Student: The target is rubrerythrin from Eubacteriales, possibly a single domain of it.

Target: MYREMHMGYGYNTPIPYDPAVLGLIQEAMKDERHDRVKYGKMLEMTDDKKVQEQIRFAYEDEGKHYTMFQKIYAQLTGQRIEIPVPRAEDYGTLQNAIETSIDGELEAVELYRRIKAMLPTRQMQDDLYEIITDEQEHATRFVYLYAMEK

Starting 74-residue minibinder: MEEAFRAWLRAADRVVRSRLSDSERREALRELGRAHAELYREARRLYRERNGDSNPSLLARFDAAIDFGEEIAR

Predicted structure:
Amino acid sequence: MYREMHMGYGYNTPIPYDPAVLGLIQEAMKDERHDRVKYGKMLEMTDDKKVQEQIRFAYEDEGKHYTMFQKIYAQLTGQRIEIPVPRAEDYGTLQNAIETSIDGELEAVELYRRIKAMLPTRQMQDDLYEIITDEQEHATRFVYLYAMEK
Amino acid sequence: MEEAFRAWLRAADRVVRSRLSDSERREALRELGRAHAELYREARRLYRERNGDSNPSLLARFDAAIDFGEEIAR
């Protein structure tokens, strides 16, 4: 038995795609919103400018990633969706927030690779490659911060 | 880790900001892959030193990051 395929927008000939990817894109958008809130809070948890510089790289990218996922979703479905901005959580100490951010960024790499493999066009796959490499950069900067601790 | 992170930064900067021929860009990416793999080997070692095997999921993610860097370096 084969799965139902959906047809995407933006081409003279419709391009089939597995609709299961839509839920993964929504989850990615929720994660990007969560991470932006978290990283914004983490910037407030320290006065150390070197630490802030590393966190800011990740913080600034999250808005870009959210918009990129939103665009892909609209290209696939014809609908622009909006994920609400979540409330800040209790991230613990800055050290704990750094450790959980390493885990979250590396988990995102794995999820986003799955999304990339399901996308129907080269341009969408290239967009995902950019996001994936940014997430690996963010994880690396948080690993550096983790190592700077005693 | 300081050395590994700075090597990673230099390699990444070369890839992103330099004007490179196609062959120079491929070599720059291989250097970045090597720096990435080395950095995550150090991260894995440091994490185990501090925490033992208490978080096997994260250690597996470090292993995946090492493999990714080695793949790029080929």
């Amino acid at each position: 038995m084969y799965r139902e395929m959906h047809m995407g927008y933006g081409y003279n000939t419709p391009i089939p795609y597995d609709p299961a990817v839509l839920g993964l894109i929504q989850e990615a958008m929720k994660d990007e919103r969560h991470d932006r809130v978290k990283y914004g809070k983490m910037l407030e948890m320290t006065d150390d400018k070197k630490v802030q510089e590393q966190i800011r790289f990740a913080y600034e990218d999250e808005g870009k990633h959210y918009t990129m996922f939103q665009k892909i979703y609209a290209q696939l479905t014809g609908q622009r969706i909006e994920i609400p901005v979540p409330r800040a959580e209790d991230y613990g100490t800055l050290q704990n927030a750094i450790e959980t951010s390493i885990d979250g960024e590396l988990e995102a790499v794995e999820l986003y690779r799955r999304i990339k493999a399901m996308l129907p066009t080269r341009q969408m796959q290239d967009d995902l490659y950019e996001i994936i490499t940014d997430e690996q950069e963010h994880a690396t900067r948080f690993v550096y911060l983790y190592a700077m601790e005693k | 880790m300081e050395e590994a992170f700075r090597a990673w930064l230099r390699a990444a900067d070369r890839v992103v900001r330099s004007r490179l021929s196609d062959s120079e860009r491929r070599e720059a990416l291989r250097e970045l892959g090597r720096a990435h793999a080395e950095l995550y080997r150090e991260a894995r070692r440091l994490y185990r030193e501090r925490n033992g095997d208490s978080n096997p999921s994260l250690l597996a993610r470090f292993d995946a990051a090492i493999d990714f860097g080695e793949e790029i370096a080929r």

Where is the site?

Tutor: On a helical face, where the target's Leu106, Thr140, Val143, Tyr144 and Tyr146 are flanked by acidic Asp103 and Glu107. All structures and binding outcomes here are computed, with no measurements behind them. Each round makes a replacement in the incumbent, the best design so far.

Student: Binder Leu58, in helix 3, rests against target Asp103. Does Leu58 to Ile bind better or worse?

Tutor: Neither; the prediction is about the same, so Leu stays. The pose shifts, and Ile only grazes target Glu99, Ile102 and Asp103. A similar hydrophobic side chain seems tolerable.

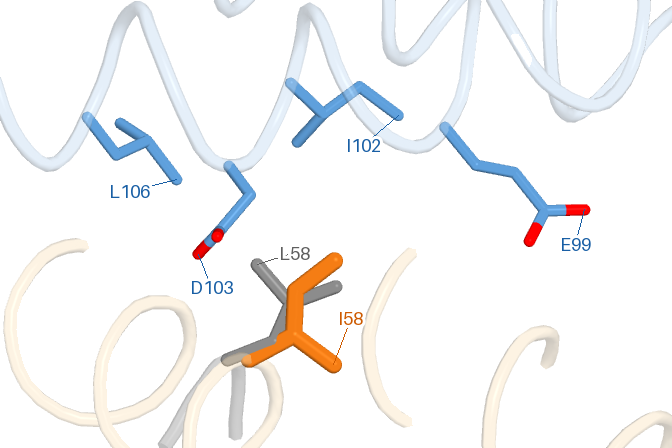
Leu58 to Ile near Glu99, Ile102 and Asp103, with the old side chain gray, the new orange and target residues blue. These views use one predicted model apiece and draw its polar contacts as dashes; the text goes by what most predictions agree on, which may be fewer bonds.

Student: Arg61, in the same helix, forms salt bridges with target Asp103 and Glu107 and touches Leu106. Up, down or flat after Arg61 to Tyr?

Tutor: Predicted binding is far down, and no reliable pose emerges. The acidic patch probably needs the positive charge.

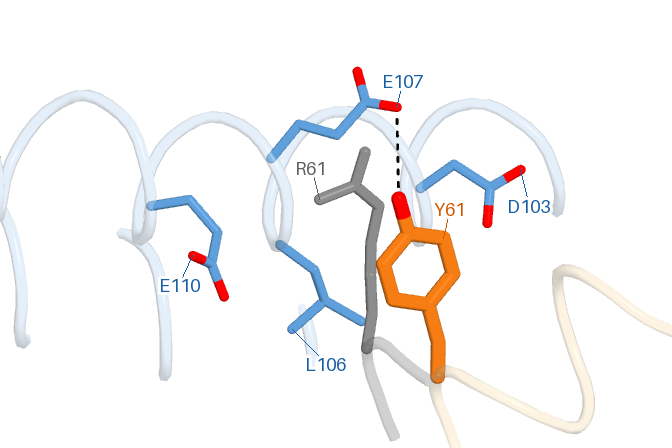
Arg61 to Tyr, with target Asp103, Leu106, Glu107 and Glu110.

Student: Arg50, in helix 2, hydrogen-bonds to the backbone of target Tyr146 and Glu149. Would binding suffer with Arg50 to Asp?

Tutor: Yes, it is predicted to. The pose is uncertain, but short, negative Asp presumably cannot replace Arg's long reach and hydrogen-bond donors.

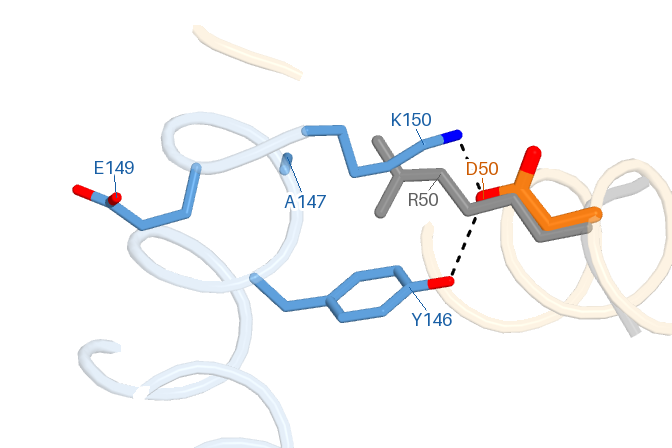
Arg50 to Asp, with target Tyr146, Ala147 and Glu149.

Student: Nearby Leu46 lies against target Tyr146 and Ala147. What does Leu46 to Met do to affinity?

Tutor: It lowers predicted affinity and leaves the placement unclear. Branched Leu may fill this spot better than flexible Met.

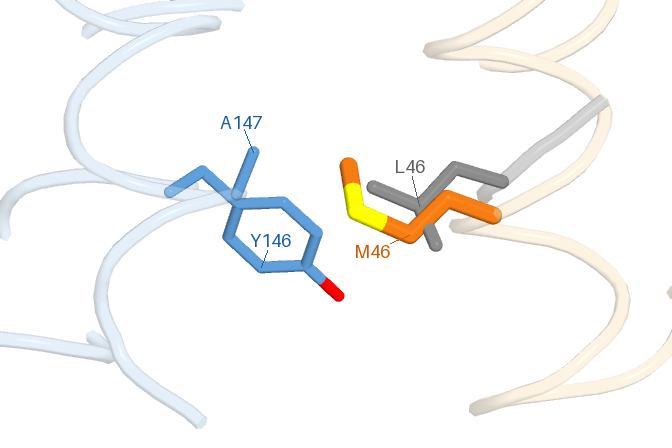
Leu46 to Met, with target Tyr146 and Ala147.

Student: Leu39, also in helix 2, touches target Thr140. Is Leu39 to Met better or worse?

Tutor: Worse in the prediction, again without a dependable pose. Hydrophobicity alone is apparently not enough.

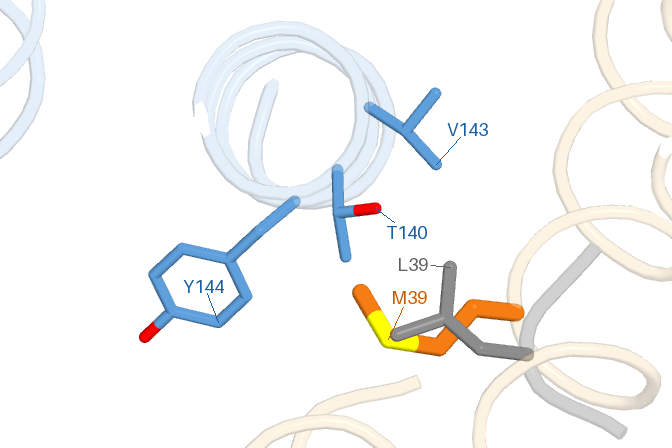
Leu39 to Met, with target Thr140, Val143 and Tyr144.

Student: Leu32, earlier in that helix, makes no lasting target contact. Which way does Leu32 to Tyr move binding?

Tutor: Up, as modelled, and this becomes the incumbent. Tyr makes no lasting contact either, though binder Ala43 now meets target Val143. Any benefit may be indirect.

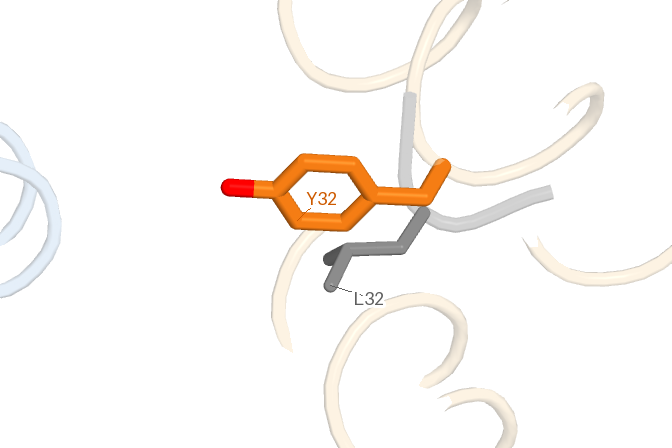
Leu32 to Tyr, with no target residue close enough to draw.

Student: Trp8, in helix 1, covers target Glu137 and Thr140. Would Trp8 to Phe hurt?

Tutor: Yes, predicted binding suffers badly. Phe keeps Thr140 but loses Glu137, and its smaller ring probably fills the space less well.

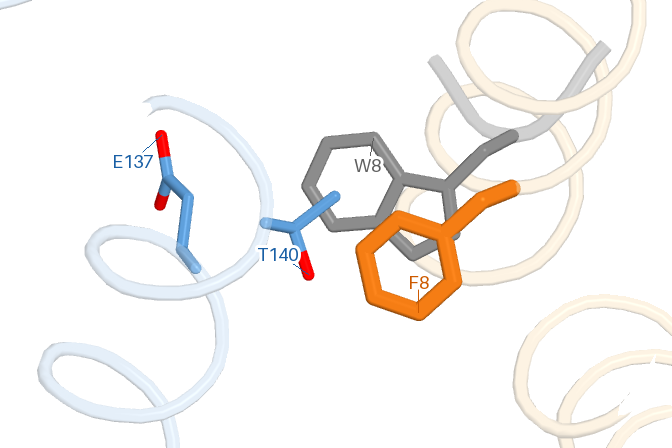
Trp8 to Phe, with target Glu137 and Thr140.

Student: Tyr47, in helix 2, leans on target Tyr146. How does Tyr47 to Val affect affinity?

Tutor: Computed affinity falls sharply. Val still touches Tyr146, while target Val143 trades binder Ala43 for Phe62. A small side chain likely cannot match the ring's broad surface.

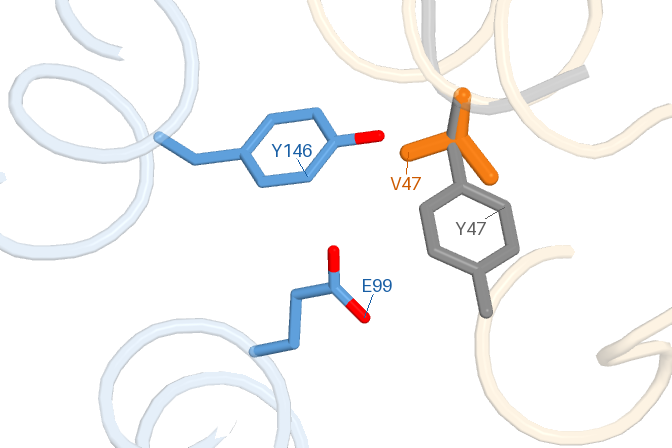
Tyr47 to Val, with target Glu99 and Tyr146.

Student: Phe5, in helix 1, sits against target Thr140, Arg141 and Tyr144. Better or worse with Phe5 to Tyr?

Tutor: Much worse, by prediction. Tyr hydrogen-bonds to target Gln54 and Arg141, but no longer packs against Arg141, and binder Met1 and Ala43 lose target Val143. Accommodating the hydroxyl may disturb the fit.

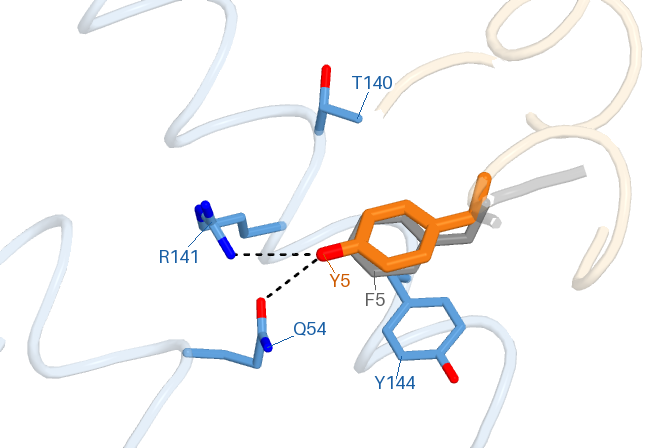
Phe5 to Tyr, with target Gln54, Thr140, Arg141 and Tyr144.

Student: His36, in helix 2, just brushes target Thr140. Up, down or flat for His36 to Phe?

Tutor: Predicted binding is up, and Phe joins Tyr32 in the incumbent. It settles against target Gln136, where a less polar ring plausibly packs better.

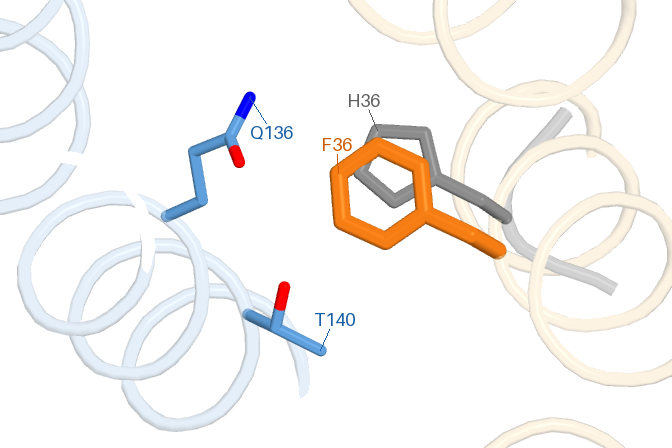
His36 to Phe, with target Gln136 and Thr140.

Student: Trp8 still covers target Glu137 and Thr140. Would Trp8 to Phe hurt this incumbent?

Tutor: Yes, the predicted loss is again large. Phe now touches both residues, and binder Tyr32 gains a hydrogen bond to target Gln136, while binder Tyr40 shifts its packing from target Thr140 to Leu106. Losing Glu137 thus cannot explain both rounds; Trp's bulk might.

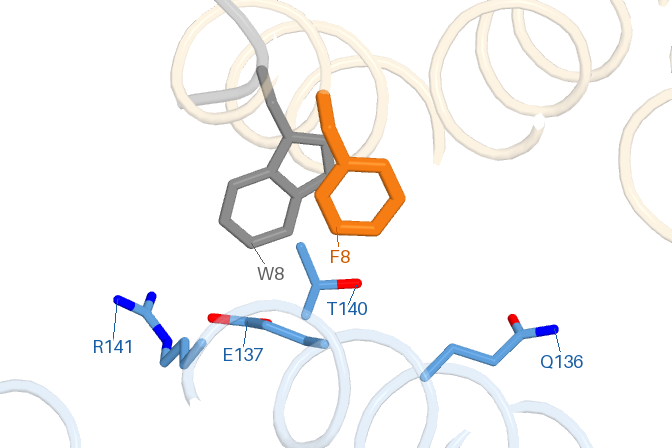
Trp8 to Phe, with target Gln136, Glu137, Thr140 and Arg141.

Student: Back to Leu58, against target Asp103. What does Leu58 to Arg do to affinity?

Tutor: It greatly lowers predicted affinity. Arg forms salt bridges with target Glu99 and Asp103, but binder Arg61 loses one it has in the incumbent, with target Glu110. Since Ile is tolerated, this position seems to prefer a compact hydrophobic residue.

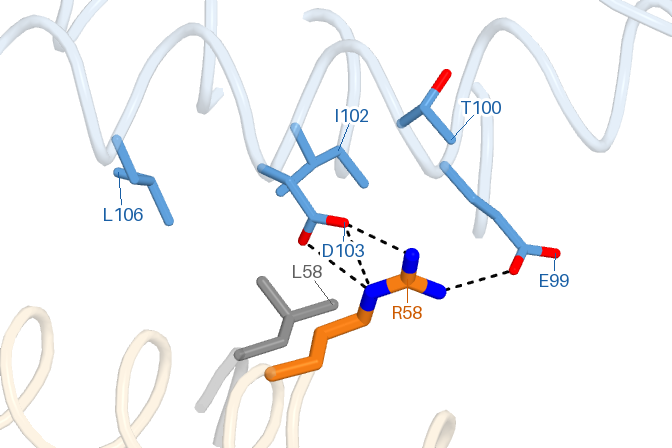
Leu58 to Arg, with target Glu99, Ile102 and Asp103.

Student: Glu2, in helix 1, touches and hydrogen-bonds to target Tyr144. Is Glu2 to Leu better or worse?

Tutor: Far worse, the prediction says. Leu keeps the contact but cannot hydrogen-bond, suggesting that the polar link matters.

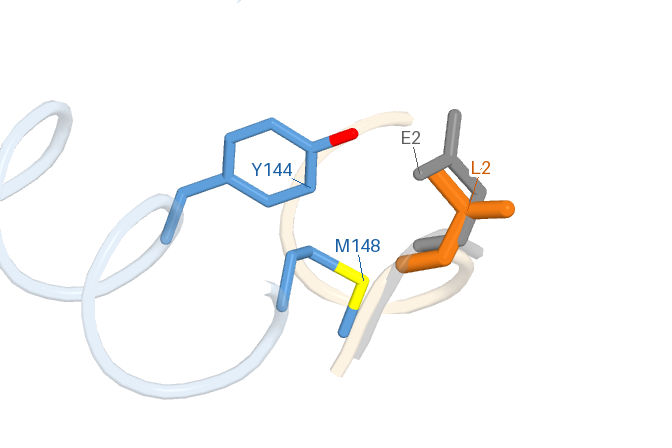
Glu2 to Leu, with target Tyr144 and Met148.

Student: Leu9, in that helix, hardly reaches target Arg141. Where does binding go after Leu9 to Thr?

Tutor: Steeply down in the model. Thr makes no persistent contact, and binder Arg50 loses a hydrogen bond to the backbone of target Ala147. Thr favors helices less than Leu, so the cause may lie within the binder.

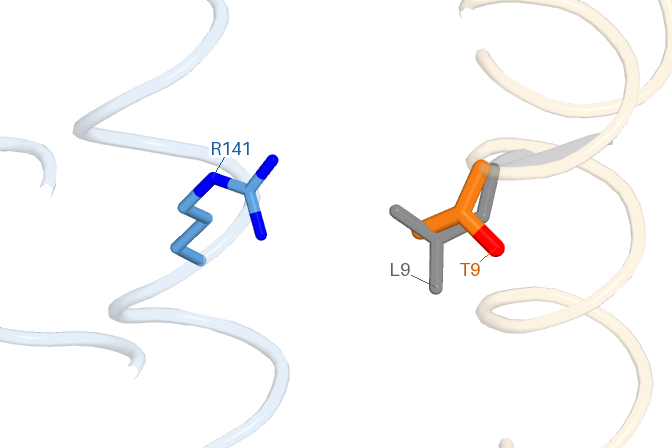
Leu9 to Thr, with target Arg141.

Student: Tyr40, in helix 2, hydrogen-bonds to target Thr140 and packs against it and Val143. Would binding suffer with Tyr40 to Met?

Tutor: No, it is predicted to improve, so Met enters the incumbent. It gives up the hydrogen bonds but nestles among target Leu106, Ala139, Thr140 and Val143. Binder Tyr32 now touches and hydrogen-bonds to target Gln136, and binder Phe36 reaches Thr140. Flexible Met probably suits this largely nonpolar hollow and lets its neighbors settle.

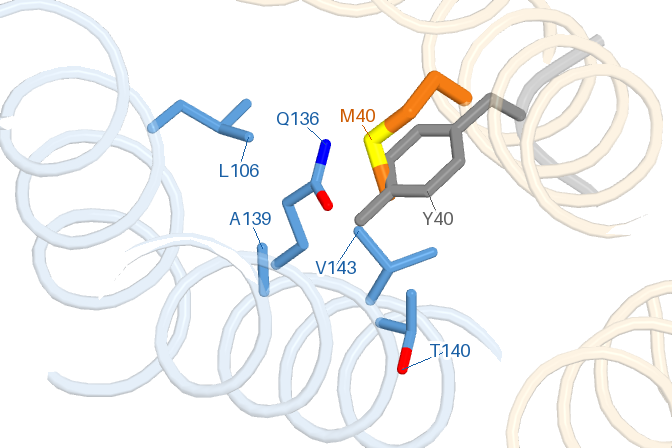
Tyr40 to Met, with target Leu106, Ala139, Thr140 and Val143.

Student: Ser57, in helix 3, has no regular target contact. What does Ser57 to Gln do to affinity?

Tutor: Nothing meaningful is predicted, so Ser stays. Gln hydrogen-bonds to target Asp103, perhaps gaining little over the water it displaces.

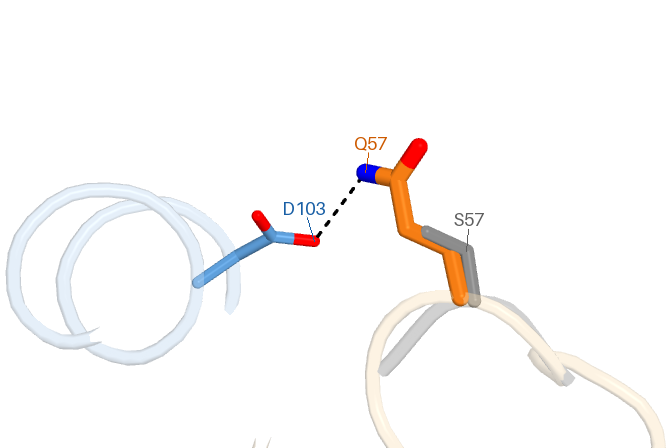
Ser57 to Gln, with target Asp103.

Student: Asn51, in helix 2, hydrogen-bonds to target Tyr146. Better or worse with Asn51 to Glu?

Tutor: About the same as computed, and Asn stays. Glu loses that bond and sits near the like charge of target Glu99, so this position appears forgiving.

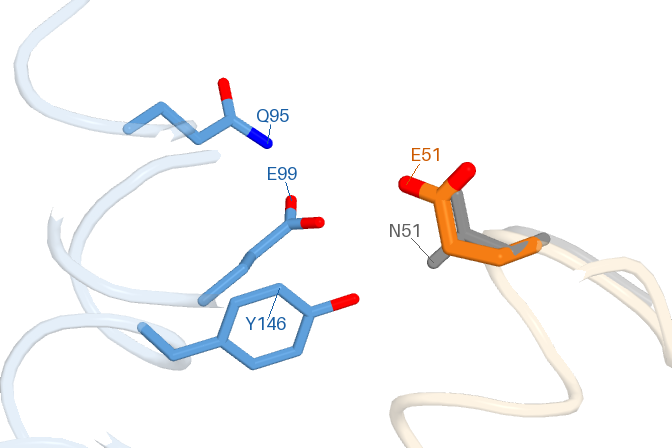
Asn51 to Glu, with target Gln95, Glu99 and Tyr146.

Student: Phe36 now rests on target Gln136 and Thr140. Up, down or flat for Phe36 to Trp?

Tutor: Flat in the prediction, so Phe stays. Trp touches target Leu106 and Gln136. Binder Leu39 gains target Val143 while binder Met40 loses Thr140, so the extra bulk seems merely to redistribute packing.

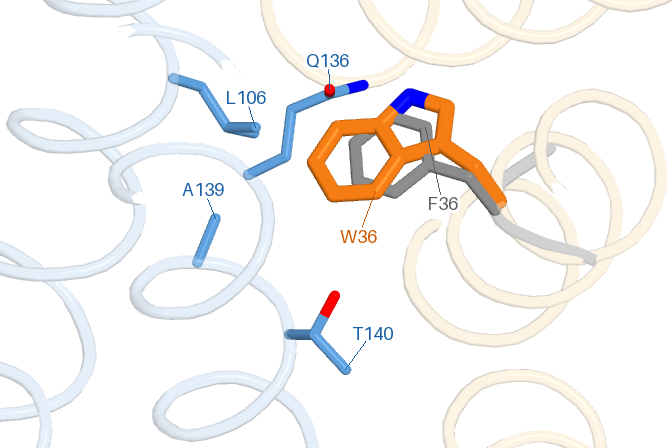
Phe36 to Trp, with target Leu106, Gln136, Ala139 and Thr140.

Student: Which design is best overall?

Tutor: The one carrying Leu32 to Tyr, His36 to Phe and Tyr40 to Met. It is predicted to bind far better than the start, with a confidently modelled interface.

Final sequence: MEEAFRAWLRAADRVVRSRLSDSERREALREYGRAFAELMREARRLYRERNGDSNPSLLARFDAAIDFGEEIAR

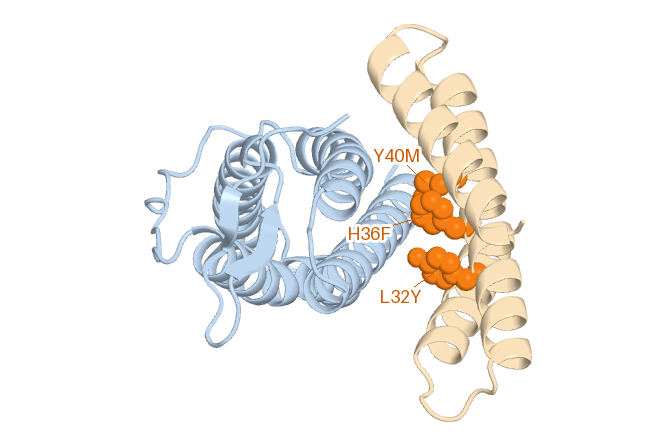
The final complex, with the target pale blue, the binder pale orange and the changed side chains as orange spheres.

Student: So what does this target want from a binder?

Tutor: The predictions favor close packing around target Leu106 and the stretch from Gln136 to Ala147. On the binder, that means flexible, nonpolar Met40, Phe or Trp at 36, and Tyr32 beside them. They also favor keeping the rings of Phe5, Trp8 and Tyr47, Leu at 9, 39 and 46, and Leu or Ile at 58.

The polar links to preserve are binder Glu2 to target Tyr144, binder Arg50 to the target backbone around Tyr146, and binder Arg61 to the target's acidic patch. Binder positions 51 and 57 look more permissive.

The predictions argue against shrinking the rings at 8 and 47, removing those polar links, or adding a hydroxyl at 5 or a positive charge at 58, even where new hydrogen bonds or salt bridges form.